Client: Which surface does this antibody Fv cover? Its target is ubiquitin from Hexamitidae.

Target sequence: MLLKVQLTTGYILTLDVAPTETILDIKNKVYDQEGIHPAQQKMLYLAQQLQNTTTVEEANLKAGITIQLVVNLRGG

Starting heavy (HC) and light (LC) chains: VH: QVQLVESGGGVVQPGRSLRLSCAASGFTVRDADMHWVRQAPGKGLEWVALIREGGKKKYYSDSVKGRFTISRDNSKNTLYLQLKSLRPDDTAVYYCVGILYDEDGRTSIHWGQGTLVTVSS VL: DIQMTQSPSSLSASIGDRVTITCRASRHIFTSLNWYQHKPGRAPKLLIYEASSLQAGVPSRFSGSGSGTDFTFTISSLQPEDFATYYCQQLQGRSGAFGGGTKVDIK

Co-folded model of the target and the binder:
Amino acid sequence: MLLKVQLTTGYILTLDVAPTETILDIKNKVYDQEGIHPAQQKMLYLAQQLQNTTTVEEANLKAGITIQLVVNLRGG
Amino acid sequence: QVQLVESGGGVVQPGRSLRLSCAASGFTVRDADMHWVRQAPGKGLEWVALIREGGKKKYYSDSVKGRFTISRDNSKNTLYLQLKSLRPDDTAVYYCVGILYDEDGRTSIHWGQGTLVTVSS
Amino acid sequence: DIQMTQSPSSLSASIGDRVTITCRASRHIFTSLNWYQHKPGRAPKLLIYEASSLQAGVPSRFSGSGSGTDFTFTISSLQPEDFATYYCQQLQGRSGAFGGGTKVDIK
Repeated sequence: MLLKVQLTTGYILTLDVAPTETILDIKNKVYDQEGIHPAQQKMLYLAQQLQNTTTVEEANLKAGITIQLVVNLRGG
Repeated sequence: QVQLVESGGGVVQPGRSLRLSCAASGFTVRDADMHWVRQAPGKGLEWVALIREGGKKKYYSDSVKGRFTISRDNSKNTLYLQLKSLRPDDTAVYYCVGILYDEDGRTSIHWGQGTLVTVSS
Repeated sequence: DIQMTQSPSSLSASIGDRVTITCRASRHIFTSLNWYQHKPGRAPKLLIYEASSLQAGVPSRFSGSGSGTDFTFTISSLQPEDFATYYCQQLQGRSGAFGGGTKVDIK
């Protein structure tokens, strides 16, 4: 299924994901495309942070929905 | 304490091959983004190649793509750069650079001392 | 591909001067930008990481600012040991492109 991930810049990534994939798997797809390490990614859906171990299915993520990506580049 | 030590530089003829090594201590190369960076005499710093954490993704600058191969040996905790079809403009000091991410997303960046590659007849 | 445009390429300054160097990224890189000092015969020395964070052991006269595409590096009061070439580097995990460098010379 196709999920939308919106970066803090407003830019939207479209990712192909399976229901059995985890939020960490999604973060790794972002890492592949944008070079943002998963430890620097915080994913929000309906104002709640999604946990790395949660699956797409468990989070009730459906095709065409947008999840928010907050990038936390820790500066010391 | 983190250390990176490059070796394998030397003088080689154009068209020949050379392999550079970077021995790591104080961290595991598998768990880092590992880069090669070079500086030709009188020139600026040039990024050369990257092998990502986990080792699945590799990226190269256009100047070396198809000629250089980045790799690692986890059992020896060592990063490699295979230089093929060397040209005189590949002459440079080559640096190994390790970038580590902790669980909070903090980065730390570590450089080796460099190893000189000279390509001349 | 992310290209880094660094300016100026060189400058002349006196001890005690405020020095400002800029980098522009060809696309948004958040704060994923480092500043290095490089002297001949030595490995580059990291001064600033993540655009504005001072590396441990680096004097506070060095600072960085910016996010997105426009970044600034400042030496508030230039010291004799600060005559060097300075580089910005983008570091977003697919490449590690450097700016062209800024050589800071004695005026």

Consultant: It covers the helix around Y31 to E34, the stretch from I36 to Q40, a hydrophobic patch around L7 and V71, and the tail around R74. Binder residues always carry HC or LC here, numbered sequentially along each chain. All structures and effects come from computation, with nothing measured at the bench.

Client: What do HC Y101F and HC R106G do to the starting design?

Consultant: Predicted binding is essentially unchanged, so the start remains the incumbent, the design to beat. In CDR-H3, HC F101 still lies against target H37 but trades Q40 for Y31, while HC G106 all but loses R74. Neither the hydroxyl nor the arginine seems essential.

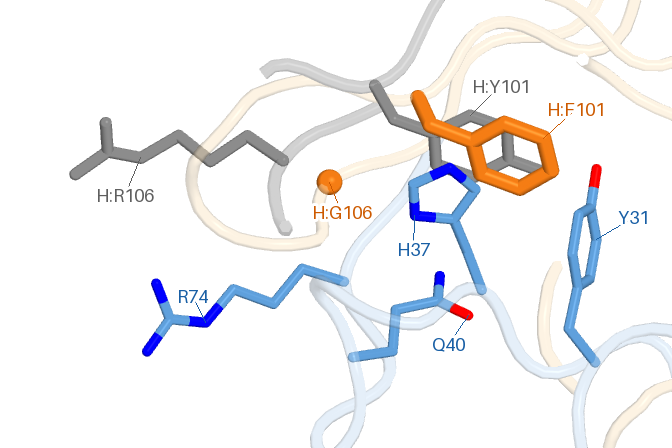
HC Y101F and HC R106G near target Y31, H37, Q40 and R74, with old side chains gray, new ones orange and the target blue. The close-ups each come from a single predicted structure, whose polar contacts are dashed; some don't hold up in repeat predictions, and the text doesn't count them.

Client: What about LC F30Y, LC T31Y and LC Q92M?

Consultant: This candidate is predicted to improve binding and becomes the incumbent. In CDR-L1, LC Y30 keeps target I36 and V71, exchanging L7 and T9 for T8. Where threonine only grazed L73, LC Y31 rests on V71, N72 and L73 and hydrogen-bonds to the N72 backbone. In CDR-L3, LC M92 settles against I36, which glutamine merely brushed. Fuller hydrophobic coverage is a plausible reason, though no swap can claim sole credit.

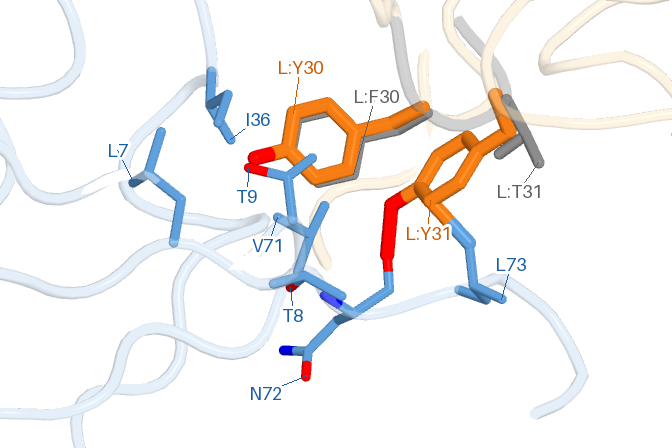
LC F30Y and LC T31Y beside target T8, I36, V71, N72 and L73.

Client: And HC D33N, HC R52L and HC Y101H?

Consultant: The predicted effect is strongly negative. No reliable binding arrangement emerges. In the incumbent, HC D33 in CDR-H1 and HC R52 in CDR-H2 hydrogen-bond to target Y31, and HC Y101 covers H37 and Q40. Disturbing all three together may be too much.

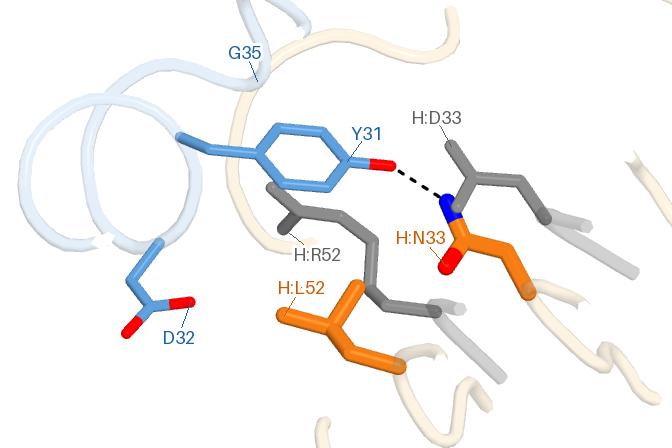
HC R52L and HC D33N near target Y31, D32 and G35.

Client: How do HC R30Y and HC K56S fare?

Consultant: They are expected to help, and both enter the incumbent. These CDR-H1 and CDR-H2 positions make no lasting target contact before or after, so the contacts leave the gain unexplained.

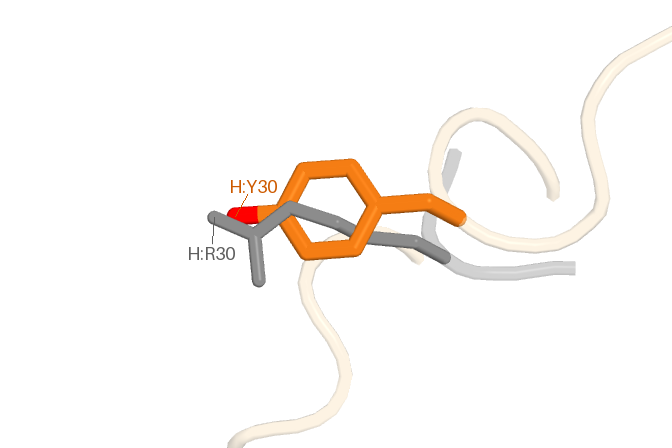
HC R30Y, with no target residue close enough to draw.

Client: Suppose we add HC R106K and LC G93W?

Consultant: The pair is predicted to impair binding severely. HC R106 lay against target R74 despite their like charges, and LC G93 in CDR-L3 skimmed G35. The candidate has no dependable pose, so I cannot tell which swap is responsible.

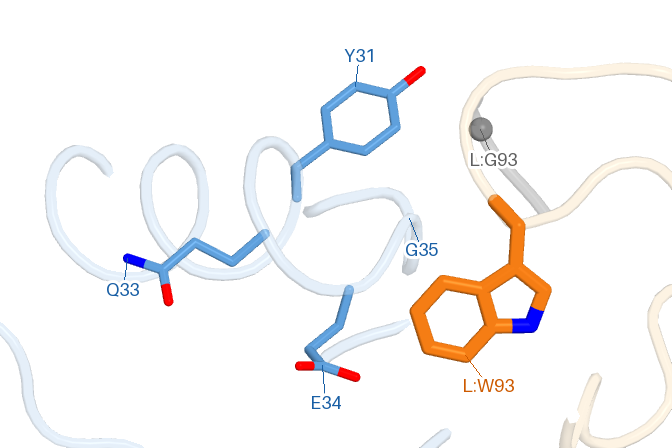
LC G93W, overlaid on the earlier pose, near target Y31, Q33, E34 and G35.

Client: What happens with HC Y101Q and LC Y30L?

Consultant: They are expected to hurt. HC Q101 keeps target H37 and hydrogen-bonds to Q40, but LC L30 retains only T9 and V71, losing T8 and I36. New hydrogen bonds apparently do not make up for losing two aromatic rings.

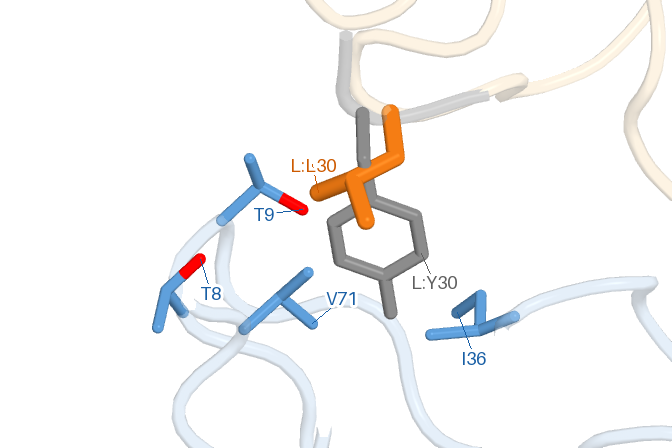
LC Y30L near target T8, T9, I36 and V71, with the old binder overlaid on the new pose.

Client: And HC E53T with HC D102V?

Consultant: The predicted effect is negative. In CDR-H2, the shorter HC T53 still hydrogen-bonds to target H37 but no longer lies against it. In CDR-H3, HC V102 loses the aspartate's faint touch on A39. Glutamate's reach may matter.

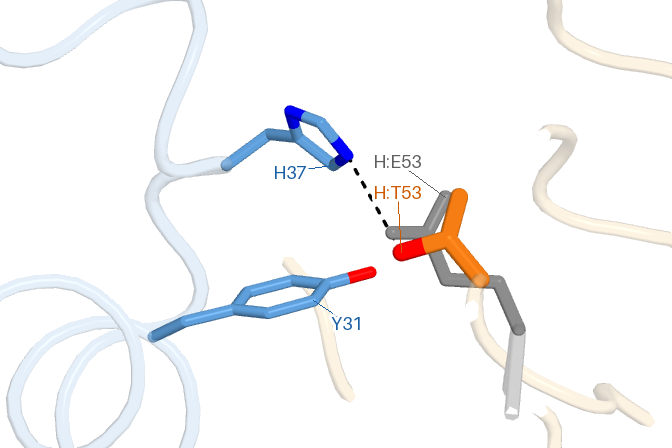
HC E53T beside target Y31 and H37.

Client: How about HC D104T, HC T107R and LC R27N?

Consultant: This candidate is predicted to impair binding. In CDR-H3, HC T104 preserves a backbone hydrogen bond to target N72, and HC R107 grazes the tail as well as Q40. In CDR-L1, LC N27 gives up a salt bridge and a hydrogen bond to E34. That loss could contribute, as could extra positive charge near R74.

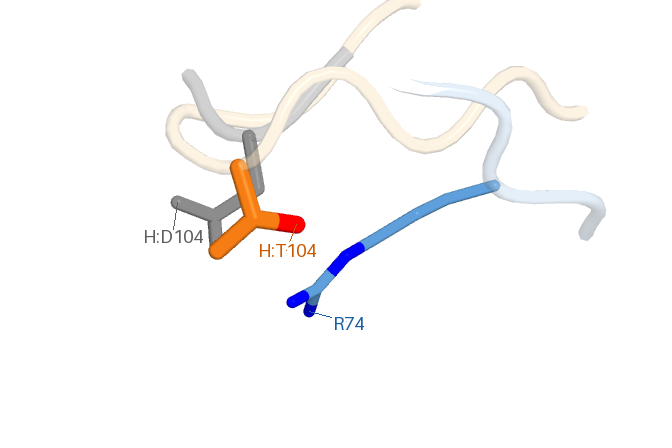
HC D104T near target R74.

Client: What of HC D102Q and LC R94A?

Consultant: Expect them to hurt badly. No trustworthy pose is found. HC D102 hardly met target A39, whereas LC R94 in CDR-L3 hydrogen-bonded to the D32 backbone. Arginine suits the exposed carbonyls at a helix end, which makes its removal the likelier culprit.

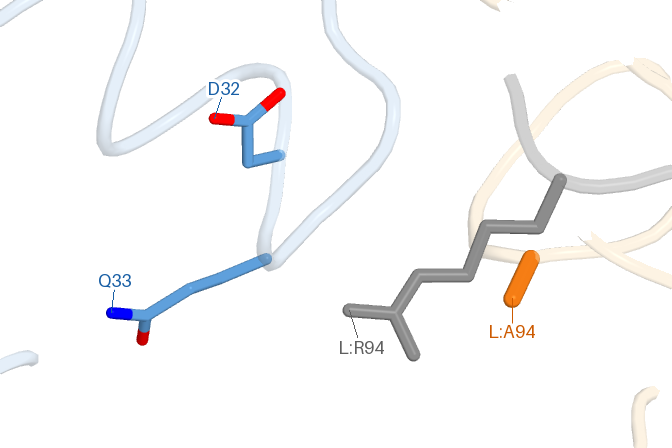
LC R94A near target D32 and Q33.

Client: And HC D104S, HC T107A and LC Y31F?

Consultant: Their predicted effect is negative. HC S104 trades the bond to target N72 for contact with R74, and HC A107 loses a slight touch on Q40. LC F31, lacking the hydroxyl, also loses its N72 bond and shifts from V71 and R74 to L73. The tail seems less well held.

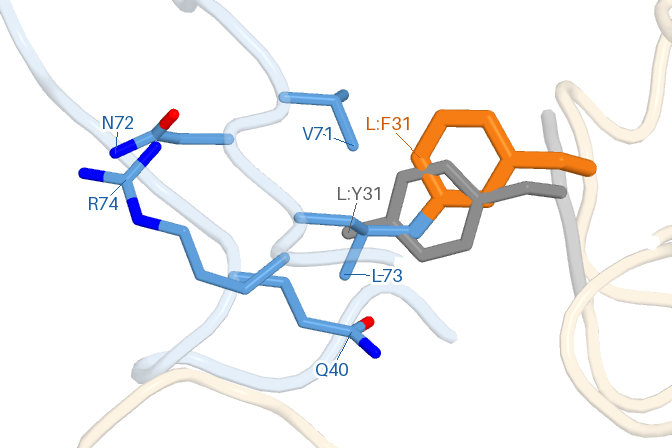
LC Y31F among target Q40, V71, N72, L73 and R74.

Client: What do HC Y101R, LC Y31T and LC S52A give?

Consultant: They are predicted to impair binding greatly. The pose becomes too uncertain to read. LC S52 in CDR-L2 had no stable contact, so suspicion falls on losing the tyrosines, one covering target H37 and Q40, the other V71, N72 and R74.

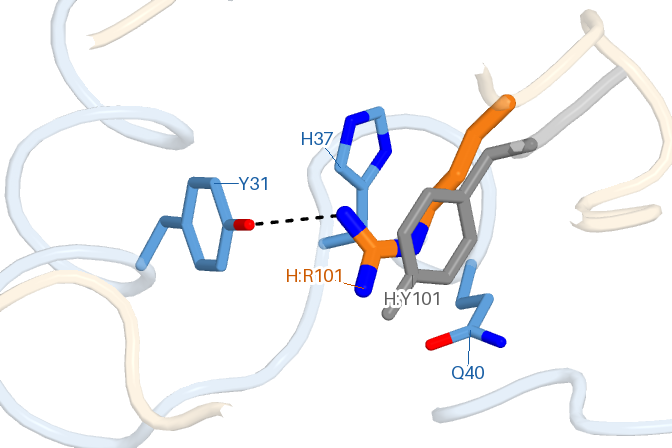
HC Y101R near target Y31, H37 and Q40.

Client: How do HC D33L and HC R106E compare?

Consultant: The pair is expected to hurt. HC E106 replaces the like-charge pairing with a salt bridge to target R74, but HC L33 cannot hydrogen-bond to target Y31, and HC R52 loses its bond there too. Those losses may outweigh the better charge match.

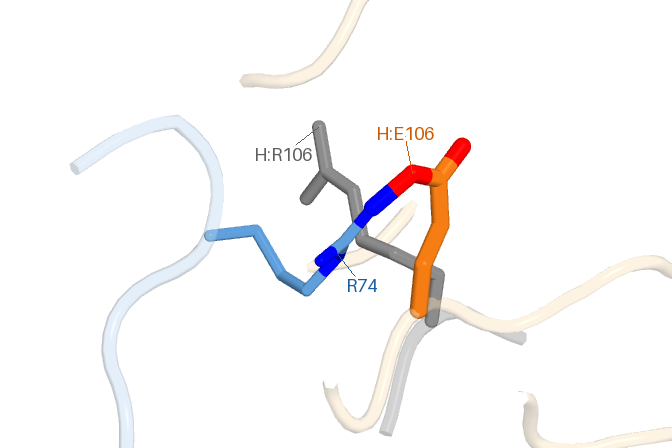
HC R106E beside target R74.

Client: And HC R106Q with LC Y31F?

Consultant: The predicted effect is negative. Neutral HC Q106 stays against target R74, while LC F31 again abandons V71, N72 and R74 for L73. The repeat suggests that the tyrosine hydroxyl positions this ring, although the swap is never seen alone.

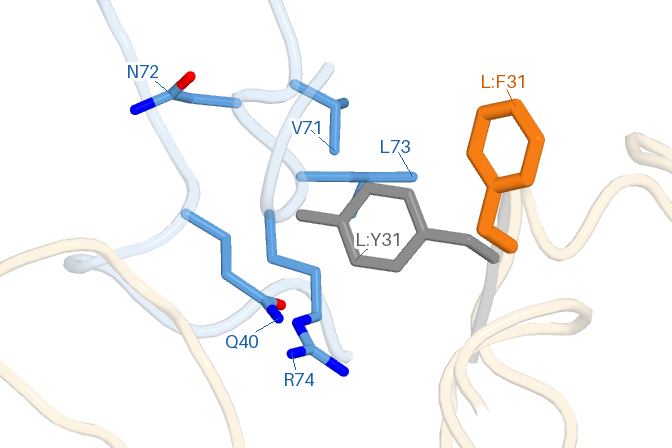
LC Y31F near target V71, N72, L73 and R74.

Client: What about LC L91Y and LC G93W?

Consultant: They are predicted to improve binding greatly, making this the incumbent. Where glycine skimmed target G35, LC W93 lays its broad ring against E34. Position LC 91, also in CDR-L3, has no persistent contact either way, but might shape the loop. The gain comes despite losing LC R27's salt bridge to E34 and the backbone bonds from HC R52 to target Y31 and LC R94 to D32. Since LC G93W fared poorly alongside HC R106K, its partner swap evidently matters.

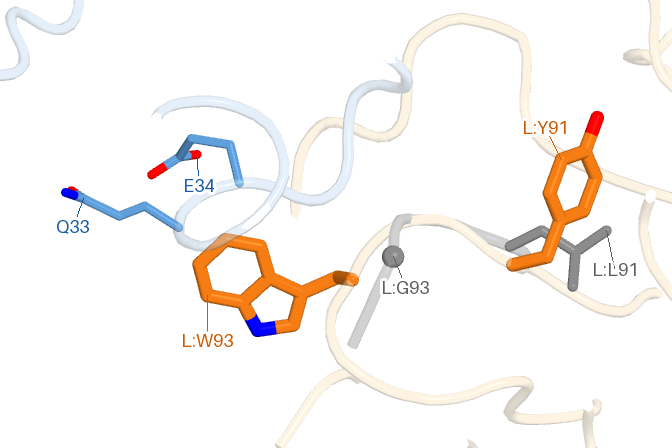
LC G93W and LC L91Y near target Q33 and E34, with the old binder overlaid on the new pose.

Client: And LC Y30L with LC S52P?

Consultant: This candidate is expected to hurt substantially. LC L30 loses target T8 but touches L7, T9, I36 and V71, and LC 52 stays out of contact. HC G105 loses a backbone bond to R74. The contacts explain little of so large a drop; leucine may fit less well than a ring, or proline may distort CDR-L2.

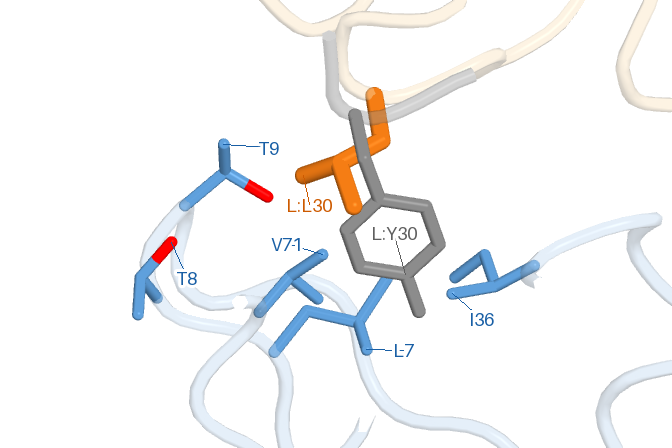
LC Y30L among target L7, T8, T9, I36 and V71, with the old binder overlaid on the new pose.

Client: How do HC E53T and LC R94P do?

Consultant: The predicted effect is sharply negative. HC E53 lay against and hydrogen-bonded to both target Y31 and H37; threonine scarcely reaches them. Proline cannot replace LC R94's hydrogen bond, now to the Q33 backbone. Both chains seem to loosen their hold around the helix end.

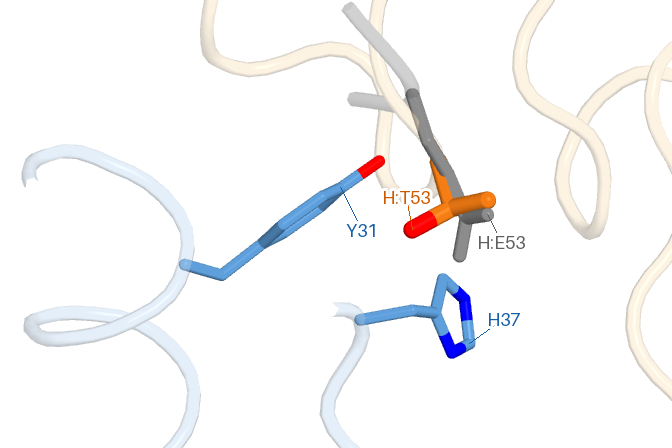
HC E53T near target Y31 and H37.

Client: What about HC T107V and LC Y30F?

Consultant: The predicted effect is neutral, and the incumbent stays. HC V107 brushes target Q40 as threonine did. LC F30 keeps I36 and V71, exchanging T8 for T9. Here the ring appears to matter more than its hydroxyl.

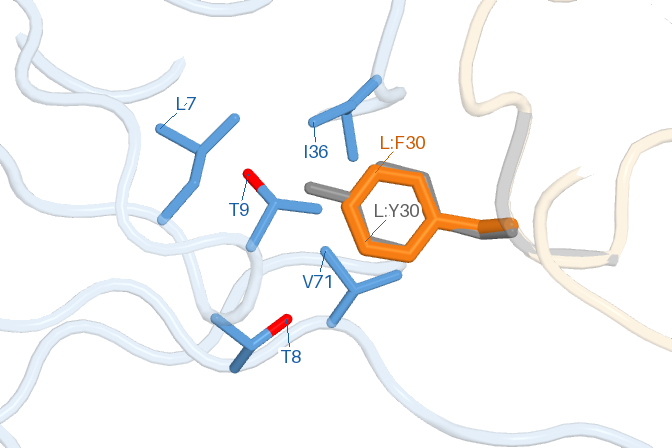
LC Y30F beside target T8, T9, I36 and V71.

Client: And HC E53R with HC R106S?

Consultant: They are predicted to impair binding. HC R53 keeps the hydrogen bonds to target Y31 and H37 and reaches N28 and P38, but no longer rests on H37. HC S106 loses R74. Glycine was tolerated there earlier, so the charge reversal at HC 53 may be the larger cost.

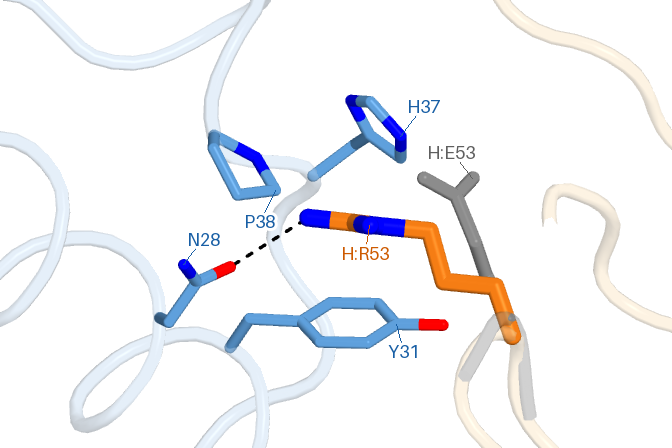
HC E53R among target N28, Y31, H37 and P38.

Client: Which design comes out best?

Consultant: The incumbent with HC R30Y and HC K56S, plus LC F30Y, LC T31Y, LC L91Y, LC Q92M and LC G93W. It has a confidently modelled interface and is predicted to bind far better than the start.

Its sequences: VH: QVQLVESGGGVVQPGRSLRLSCAASGFTVYDADMHWVRQAPGKGLEWVALIREGGSKKYYSDSVKGRFTISRDNSKNTLYLQLKSLRPDDTAVYYCVGILYDEDGRTSIHWGQGTLVTVSS VL: DIQMTQSPSSLSASIGDRVTITCRASRHIYYSLNWYQHKPGRAPKLLIYEASSLQAGVPSRFSGSGSGTDFTFTISSLQPEDFATYYCQQYMWRSGAFGGGTKVDIK

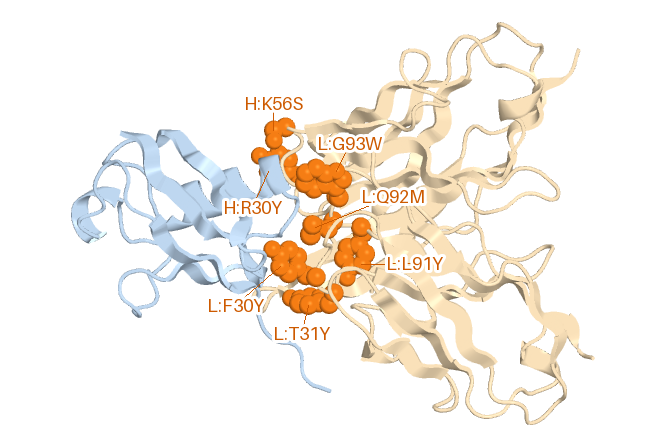
The final complex, with the target pale blue, the binder pale orange and changed side chains as orange spheres.

Client: So what does this target want from a binder?

Consultant: The predictions favor aromatic coverage supported by well-placed hydrogen bonds, though every swap came in company. On the light chain, that means tyrosine or phenylalanine at LC 30 over target I36 and V71, tyrosine at LC 31 bonding to N72, and LC W93 against E34, accompanied by LC Y91 and LC M92. LC R94 supplies a donor to the helix-end backbone.

On the heavy chain, they favor acidic HC D33 and HC E53 around target Y31 and H37, with tyrosine or phenylalanine at HC 101. They argue against leucine at LC 30, dropping the LC Y31 hydroxyl, shortening HC E53 or reversing its charge, and removing LC R94. An added salt bridge or hydrogen bond is no guarantee of better predicted binding.